# Substitutions in a minibinder against a Chlorobium DUF721 protein

The target is a DUF721 domain-containing protein from Chlorobium.

Target sequence: MKKEISRQKKDPRHIALIVEEVCDRLGMTEACEQYKALQSWKDIVGDTIAAQTTIERLTQGQLHVRVKNSVWRMELNFRKKELAEKMNSLSGTTVVREIIFR

Starting binder sequence: NQELDQVLEVVISGLNEAEKKKFKKKYKKVKKEAYKAGLSPDDIIDIFEEALEEIAKKGPSPEEAGDAFIKELKKALEKKKKEKANQ

The predicted pose of the binder on its target:
């Protein structure tokens, strides 16, 4: 079993905490809700699916996601309403109206 | 880096589309300078985070946040360049 190298992790939550502080201080409510919703994607779909997807944009309630694998794209398409609801539930507001998988 | 790009959209959310284009050109120039100076991707994240922290402290308006971020990013870049020169 290969020893895991102890390394300085860039804690991905560190930058998210700084963004949260920026949001609180500058009052950028809508942009921050969109940012929070985008950060929930990996938590919702899991690491395997997240690695196969690329979030391209979230505009006017439409989340555009490119999916490398056609099998995953088909499965995610069947789940698109569930996924949008989960993202909105985690963010506390209706930010994602529709997900478009490409 | 998609994560940094998502953060930038927050920073520039108070700008119109023409202002966003100008901001992105300025940001691209700062990134080019950083790579020319030998900064690693981790160094880029460090100066990015430092700049974000500074604009949170200073509290610019949403319309001013983009310019404030570029100013702080340039300051953090110069600081990091000095640190590397002292190695």

All structures and effects on binding here are computed rather than measured, and may be mistaken.

## Glutamine 6 to asparagine, lysine 31 to arginine

True or false: these two substitutions in the starting binder would favor binding?

True, as predicted, and this mutant becomes the parent, the design on which further substitutions are made and judged. In the binder's first helix, the shorter Asn6 keeps glutamine's packing against target Tyr35 and Leu38 and its hydrogen bond to target Gln39. Position 31, in the second helix, has no lasting contact before or after. Elsewhere, binder Leu52 gains target Val22, while binder Lys57 loses a backbone hydrogen bond to target Arg25. Neither substitution can be credited alone.

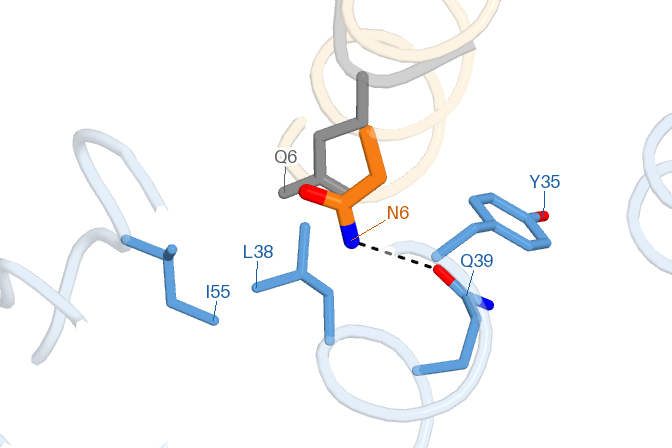
Glutamine 6 to asparagine, with the old side chain gray, the new one orange, and target Tyr35, Leu38, Gln39 and Ile55 blue. Throughout, dashed lines are the polar contacts of just the one model drawn; the text counts only contacts that most of the models share.

## Leucine 4 to lysine, glutamate 49 to lysine

Does binding survive these two lysines intact?

No, it is predicted to weaken greatly, with no reliable bound arrangement. In the parent, Leu4 grazes target Ile15, and Glu49, in the third helix, rests against target Ile15 and Ile18. Added positive charge may be unwelcome near the target's Lys10 and Arg13, though losing the leucine could also matter.

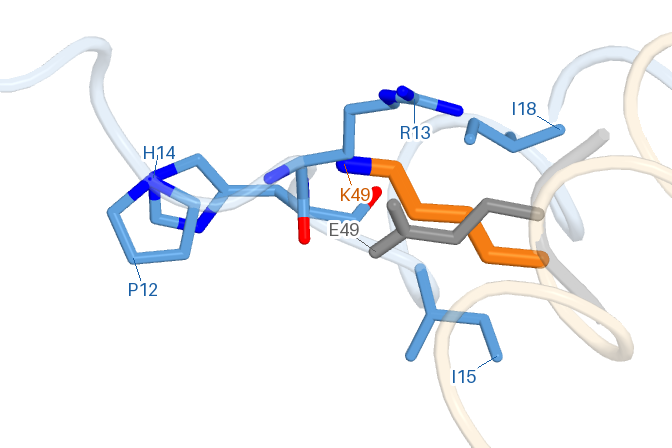
Glutamate 49 to lysine, overlaid on the parent's pose beside target Arg13, His14, Ile15 and Ile18.

## Alanine 56 to tryptophan

If alanine 56 to tryptophan were the only difference from the parent, would binding remain the same?

No, predicted binding falls sharply. Binder Ala56, in the third helix, lies against target Glu21 and Val22 and makes a backbone hydrogen bond to target Arg25. With the much larger tryptophan, this mutant cannot be placed with confidence, so there are no new contacts to explain the loss.

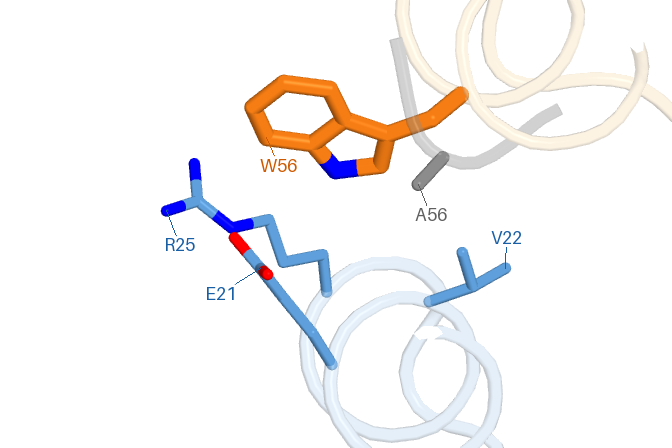
Alanine 56 to tryptophan beside target Glu21, Val22 and Arg25.

## Glutamate 3 to aspartate, asparagine 6 to valine, lysine 57 to arginine, proline 60 to valine

True or false: relative to the parent, this set would favor binding?

False; it is expected to disfavor binding strongly, and no dependable complex emerges. Valine cannot supply the side-chain hydrogen bond that binder Asn6 makes to target Gln39. Replacing Pro60, which leans on target Leu26, may also loosen a binder loop. The parent's Glu3 and Lys57 make little steady contact, but any of the four could contribute.

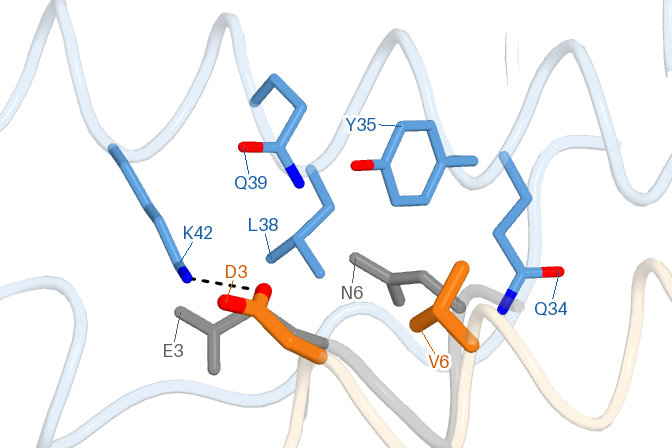
Asparagine 6 to valine and glutamate 3 to aspartate, with target Tyr35, Leu38, Gln39 and Lys42.

## Glutamine 2 to methionine, glutamate 49 to isoleucine

Does binding come through this pair intact?

No, it weakens in the prediction. Binder Gln2 packs against target Ile55 and hydrogen bonds to its backbone, whereas methionine, lacking the amide, finds no steady partner. Binder Ile49 keeps target Ile15 but trades Ile18 for Lys9 and Lys10. Despite gains elsewhere, including a salt bridge from binder Asp46 to target Lys10, the binder's Val7, Phe48 and Leu52 all lose their packing on target Ile15. The losses seem to outweigh the gains.

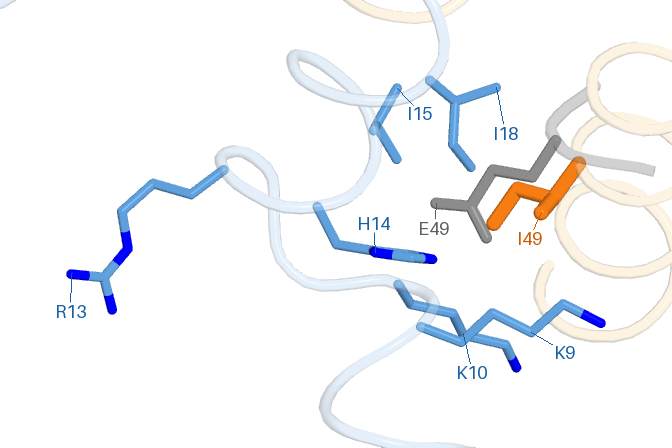
Glutamate 49 to isoleucine near target Lys9, Lys10, Ile15 and Ile18.

## Serine 13 to leucine, glutamate 49 to valine, glutamate 53 to tryptophan, alanine 65 to aspartate

With only these four differences from the parent, would binding stay the same?

No, computed binding drops steeply, and the binder's placement becomes uncertain. The parent's two glutamates both cover target Ile18, while its Ser13 brushes target Met28 and Ala31. Aspartate at binder position 65 would bring a charge near the nonpolar target Leu26, one plausible cost among several.

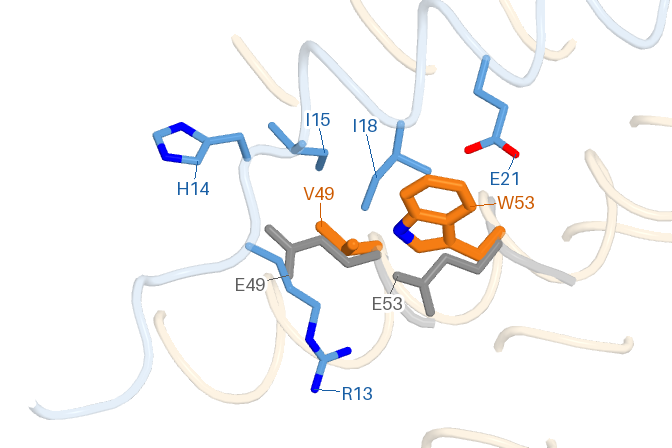
Glutamate 49 to valine and glutamate 53 to tryptophan, overlaid on the parent's pose near target Ile15, Ile18 and Glu21.

## Asparagine 6 to isoleucine, serine 13 to aspartate, glutamate 49 to tryptophan, leucine 52 to phenylalanine

True or false: this mutant would bind better than the parent?

False; it is predicted to bind far worse, in a shifted position. Binder Ile6 keeps target Tyr35 and Leu38 but forfeits the hydrogen bond to Gln39, and binder Asp13 meets target Thr29. The new Trp49 and Phe52 both reach target Val19, which binder Val10 loses, and binder Gln2 stops packing against target Ile55. The two rings may displace the first helix from its seat.

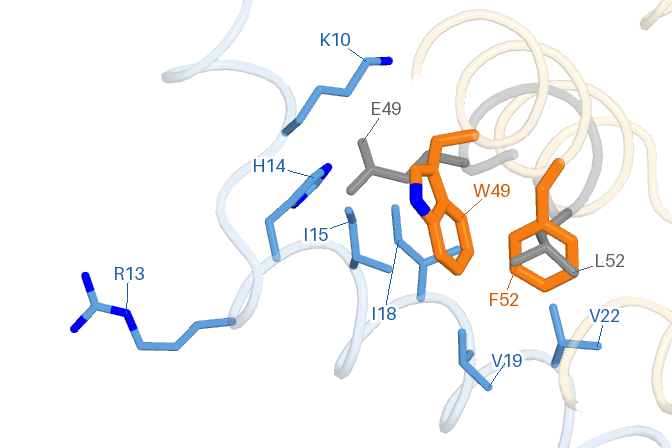
Glutamate 49 to tryptophan and leucine 52 to phenylalanine, with target Lys10, Ile15, Ile18, Val19 and Val22.

## Glutamate 9 to methionine

Does binding survive glutamate 9 to methionine intact?

Yes, and it is predicted to improve, making this mutant the new parent. Glu9, in the binder's first helix, has no stable contact, but Met9 reaches Ile55 and Arg57 on a target strand. Its flexible, nonpolar chain probably suits the isoleucine and the hydrocarbon stretch of the arginine. The binder's own Ile55 also gains packing against target Val22.

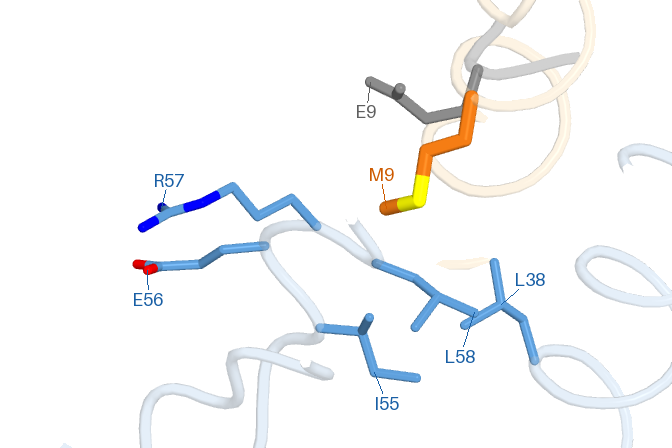
Glutamate 9 to methionine beside target Leu38, Ile55 and Arg57.

## Serine 13 to tyrosine, phenylalanine 48 to methionine

If this pair were the only change, would binding remain the same?

Yes, predicted binding is about the same, and the parent stays. From a binder loop, Tyr13 lies against target Met28, Glu30 and Ala31 and hydrogen bonds to Glu30, where serine hardly reaches the surface. Binder Met48 gives up phenylalanine's faint contact with target Ile15. The effects may cancel, or both may be small.

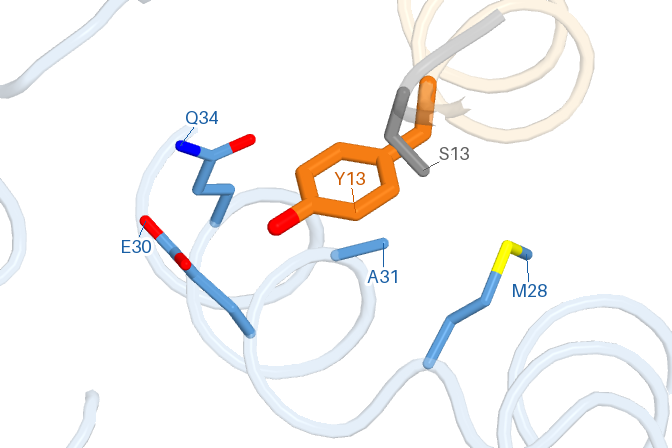
Serine 13 to tyrosine near target Met28, Glu30 and Ala31.

## Valine 7 to isoleucine, valine 10 to methionine, alanine 56 to tryptophan, alanine 65 to leucine

True or false: these four larger side chains would favor binding?

True, by prediction, and all four pass into the parent. Binder Ile7 keeps target Ile15 and Val19, while binder Met10 holds target Val19 and exchanges Tyr35 for Cys23. Binder Trp56 retains alanine's contacts and adds packing against target Arg25. In the binder's fourth helix, Leu65 covers target Leu26 and Met28, where alanine only skims Leu26. Binder Met9 gains target Leu38, though binder Ile55 and Pro60 lose packing.

Fuller coverage of this largely nonpolar face may explain the gain. Since Trp56 alone fares very poorly in an earlier parent, its effect appears to depend on the surrounding sequence.

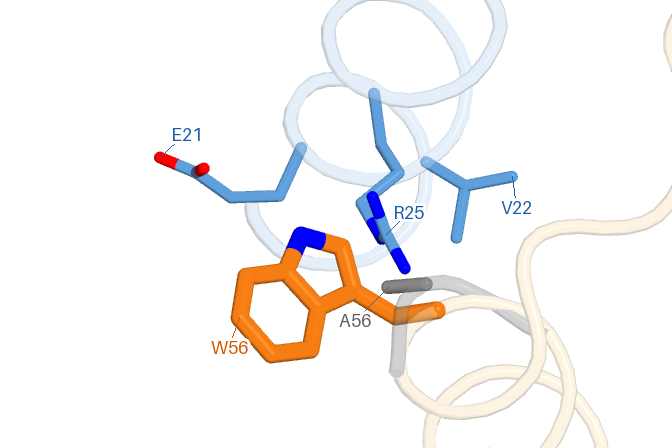
Alanine 56 to tryptophan, with target Glu21, Val22 and Arg25.

## Glutamine 2 to glutamate

Is binding left intact by glutamine 2 to glutamate?

No, modelled binding is much weaker. Binder Glu2 loses both the packing and the backbone hydrogen bond at target Ile55, and merely brushes target Lys42 and Ala50. Glutamate has nearly glutamine's shape but is charged and cannot donate a hydrogen bond, which suggests that the amide matters. A new salt bridge between binder Glu49 and target Lys10 does not compensate.

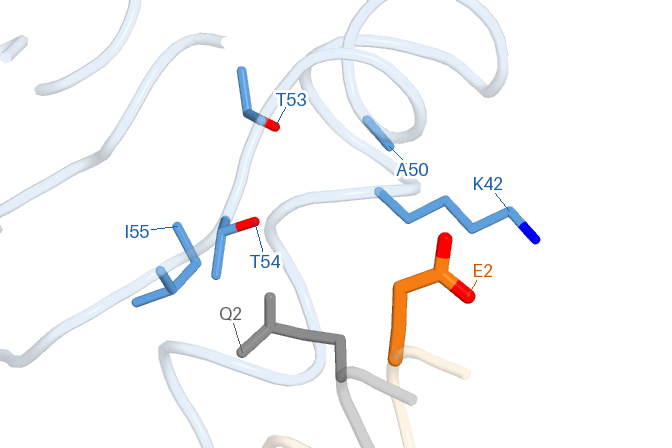
Glutamine 2 to glutamate near target Lys42, Ala50 and Ile55.

## Aspartate 46 to glutamate

If aspartate 46 to glutamate were the sole difference, would binding remain the same?

Yes, it is expected to stay roughly level, and the substitution is not kept. Asp46, in the binder's third helix, has no persistent contact in this parent. The longer glutamate preserves the charge and only just reaches target Lys9, apparently too little to matter.

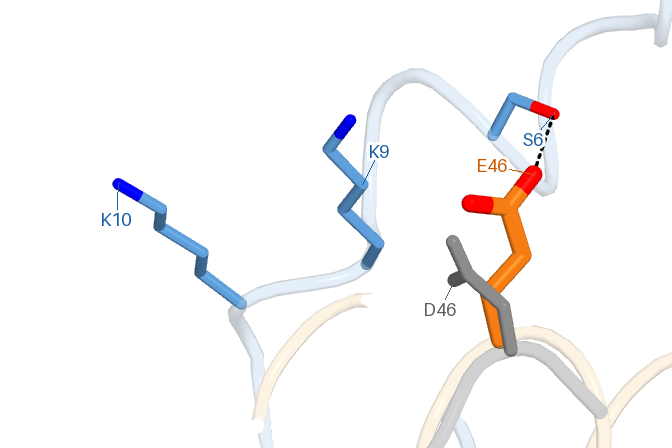
Aspartate 46 to glutamate beside target Ser6, Lys9 and Lys10.

## Asparagine 6 to threonine, aspartate 46 to leucine

True or false: relative to the parent, this pair would favor binding?

False; predicted binding suffers badly, leaving no trustworthy pose. Threonine branches close to the backbone and may not reproduce binder Asn6's fit against target Tyr35, Leu38 and Gln39. Binder Leu46 also removes a negative charge near the target's lysines, so the loss cannot be assigned to position 6 alone.

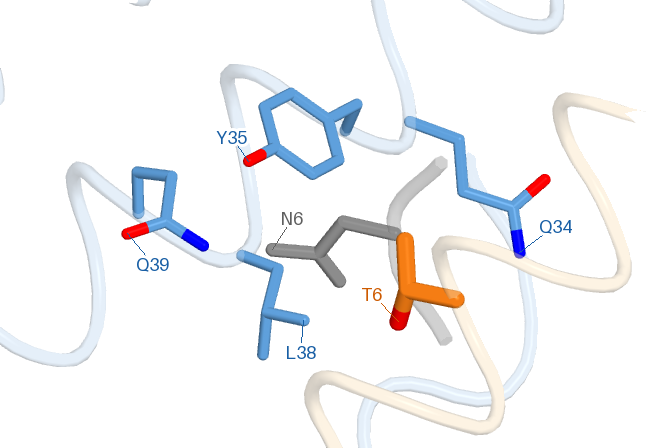
Asparagine 6 to threonine near target Tyr35, Leu38 and Gln39.

## Isoleucine 7 to tyrosine, tryptophan 56 to valine, proline 62 to isoleucine, leucine 65 to tryptophan

Does binding withstand these four substitutions?

No, it is computed to weaken severely, with no convincing docked structure. All four alter working contacts: binder Ile7 with target Ile15 and Val19, binder Trp56 with target Glu21, Val22 and Arg25, and binder Pro62 and Leu65 with target Met28. Rings at binder positions 7 and 65 may overfill sites that suit aliphatic side chains.

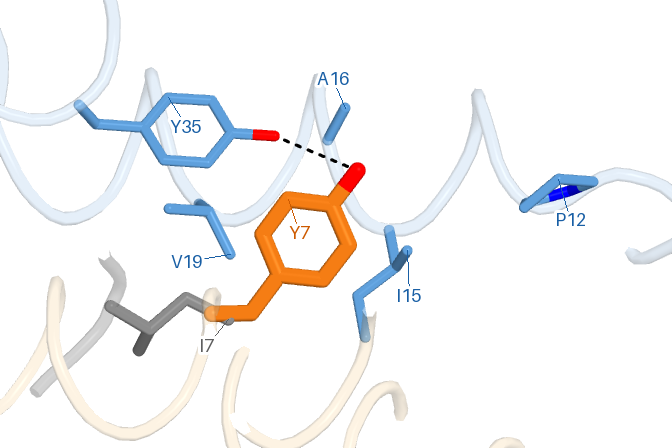
Isoleucine 7 to tyrosine beside target Ile15, Val19 and Tyr35.

## Serine 13 to aspartate, aspartate 46 to threonine, isoleucine 55 to tryptophan, lysine 58 to tyrosine

If nothing but these four residues changed, would binding remain the same?

No, a large decrease is predicted, and the binding geometry is unresolved. The parent's Ser13, Ile55 and Lys58 make only glancing contact with the target, and its Asp46 makes none that lasts. The contacts do not explain so large a loss.

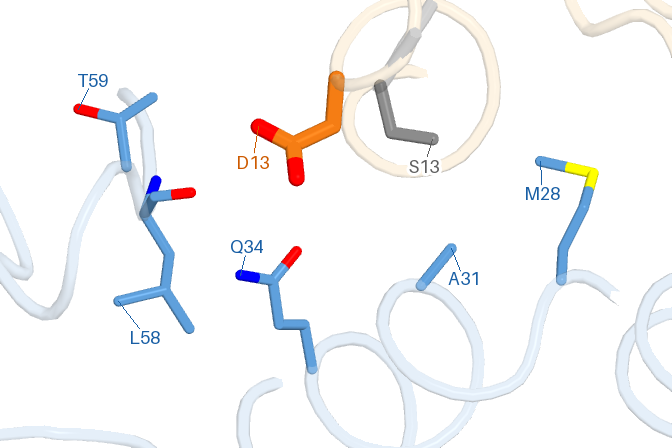
Serine 13 to aspartate, overlaid on the parent's pose near target Met28, Ala31 and Gln34.

## Glutamate 3 to valine

True or false: glutamate 3 to valine would favor binding?

False; it is predicted to disfavor binding heavily, and the mutant has no well-defined position on the target. Binder Glu3 rests against target Ile15 in this parent. Valine is more hydrophobic, but it is also shorter, uncharged and less suited to a helix, any of which could be responsible.

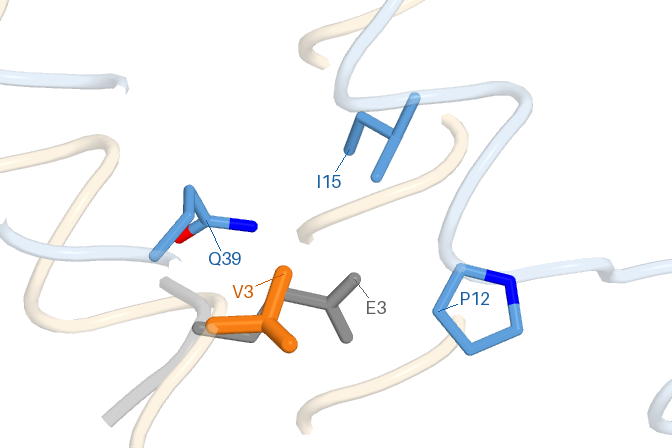
Glutamate 3 to valine, overlaid on the parent's pose beside target Pro12, Ile15 and Gln39.

## Asparagine 6 to tyrosine, glutamate 53 to leucine, tryptophan 56 to threonine, proline 60 to alanine

Does binding survive this combination intact?

No, it is expected to be far weaker. Binder Tyr6 reaches target Ile55 but lacks the hydrogen bond to target Gln39. Binder Thr56 keeps the backbone bond to target Arg25 without tryptophan's packing, while binder Leu53 and Ala60 preserve the earlier contacts. The binder's Gln2, Glu3 and Ile7 each lose packing, suggesting a disturbed first helix.

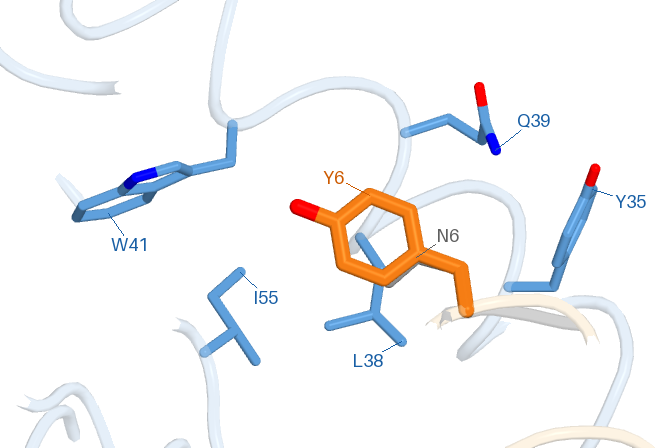
Asparagine 6 to tyrosine near target Tyr35, Leu38, Gln39 and Ile55.

## What does this target want from a binder?

The best design combines Asn6, Ile7, Met9, Met10, Arg31, Trp56 and Leu65. It is predicted to bind far better than the starting binder, with a confidently modelled interface.

Final binder sequence: NQELDNILMMVISGLNEAEKKKFKKKYKKVRKEAYKAGLSPDDIIDIFEEALEEIWKKGPSPEELGDAFIKELKKALEKKKKEKANQ

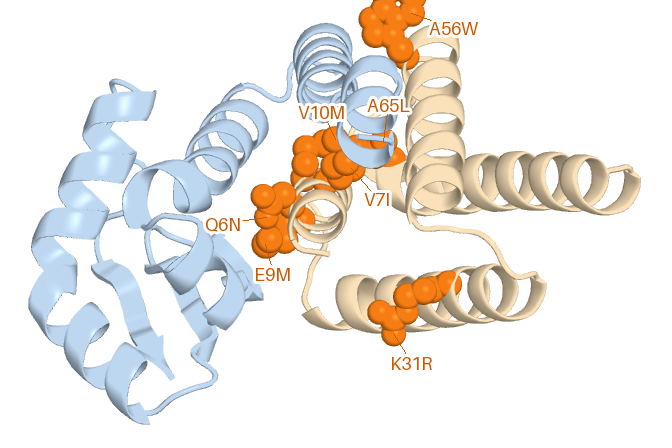
The final complex, with the target pale blue, the binder pale orange and side chains that differ from the start as orange spheres.

In the binder's first helix, the predictions favor two amides: Gln2 for the backbone of target Ile55, and Asn6 for target Gln39. They also favor Glu3 against target Ile15, methionine at 9 for target Leu38 and Arg57, and nonaromatic, nonpolar side chains at 7 and 10 for target Ile15, Val19 and Cys23.

Further along, the favored binder lays Glu49, Leu52 and Glu53 over the target helix around Ile18, and Pro62 and Leu65 against target Met28. Binder Trp56 and Lys57 make backbone hydrogen bonds to target Arg25, but the tryptophan is favored only in the design that also has Ile7, Met9, Met10 and Leu65.

The predictions argue most directly against glutamate at binder position 2 and valine at 3. Every mutant replacing Asn6 or Glu49 also does worse, although always alongside other substitutions. Extra contact from binder positions 13 and 46 brings no clear predicted gain.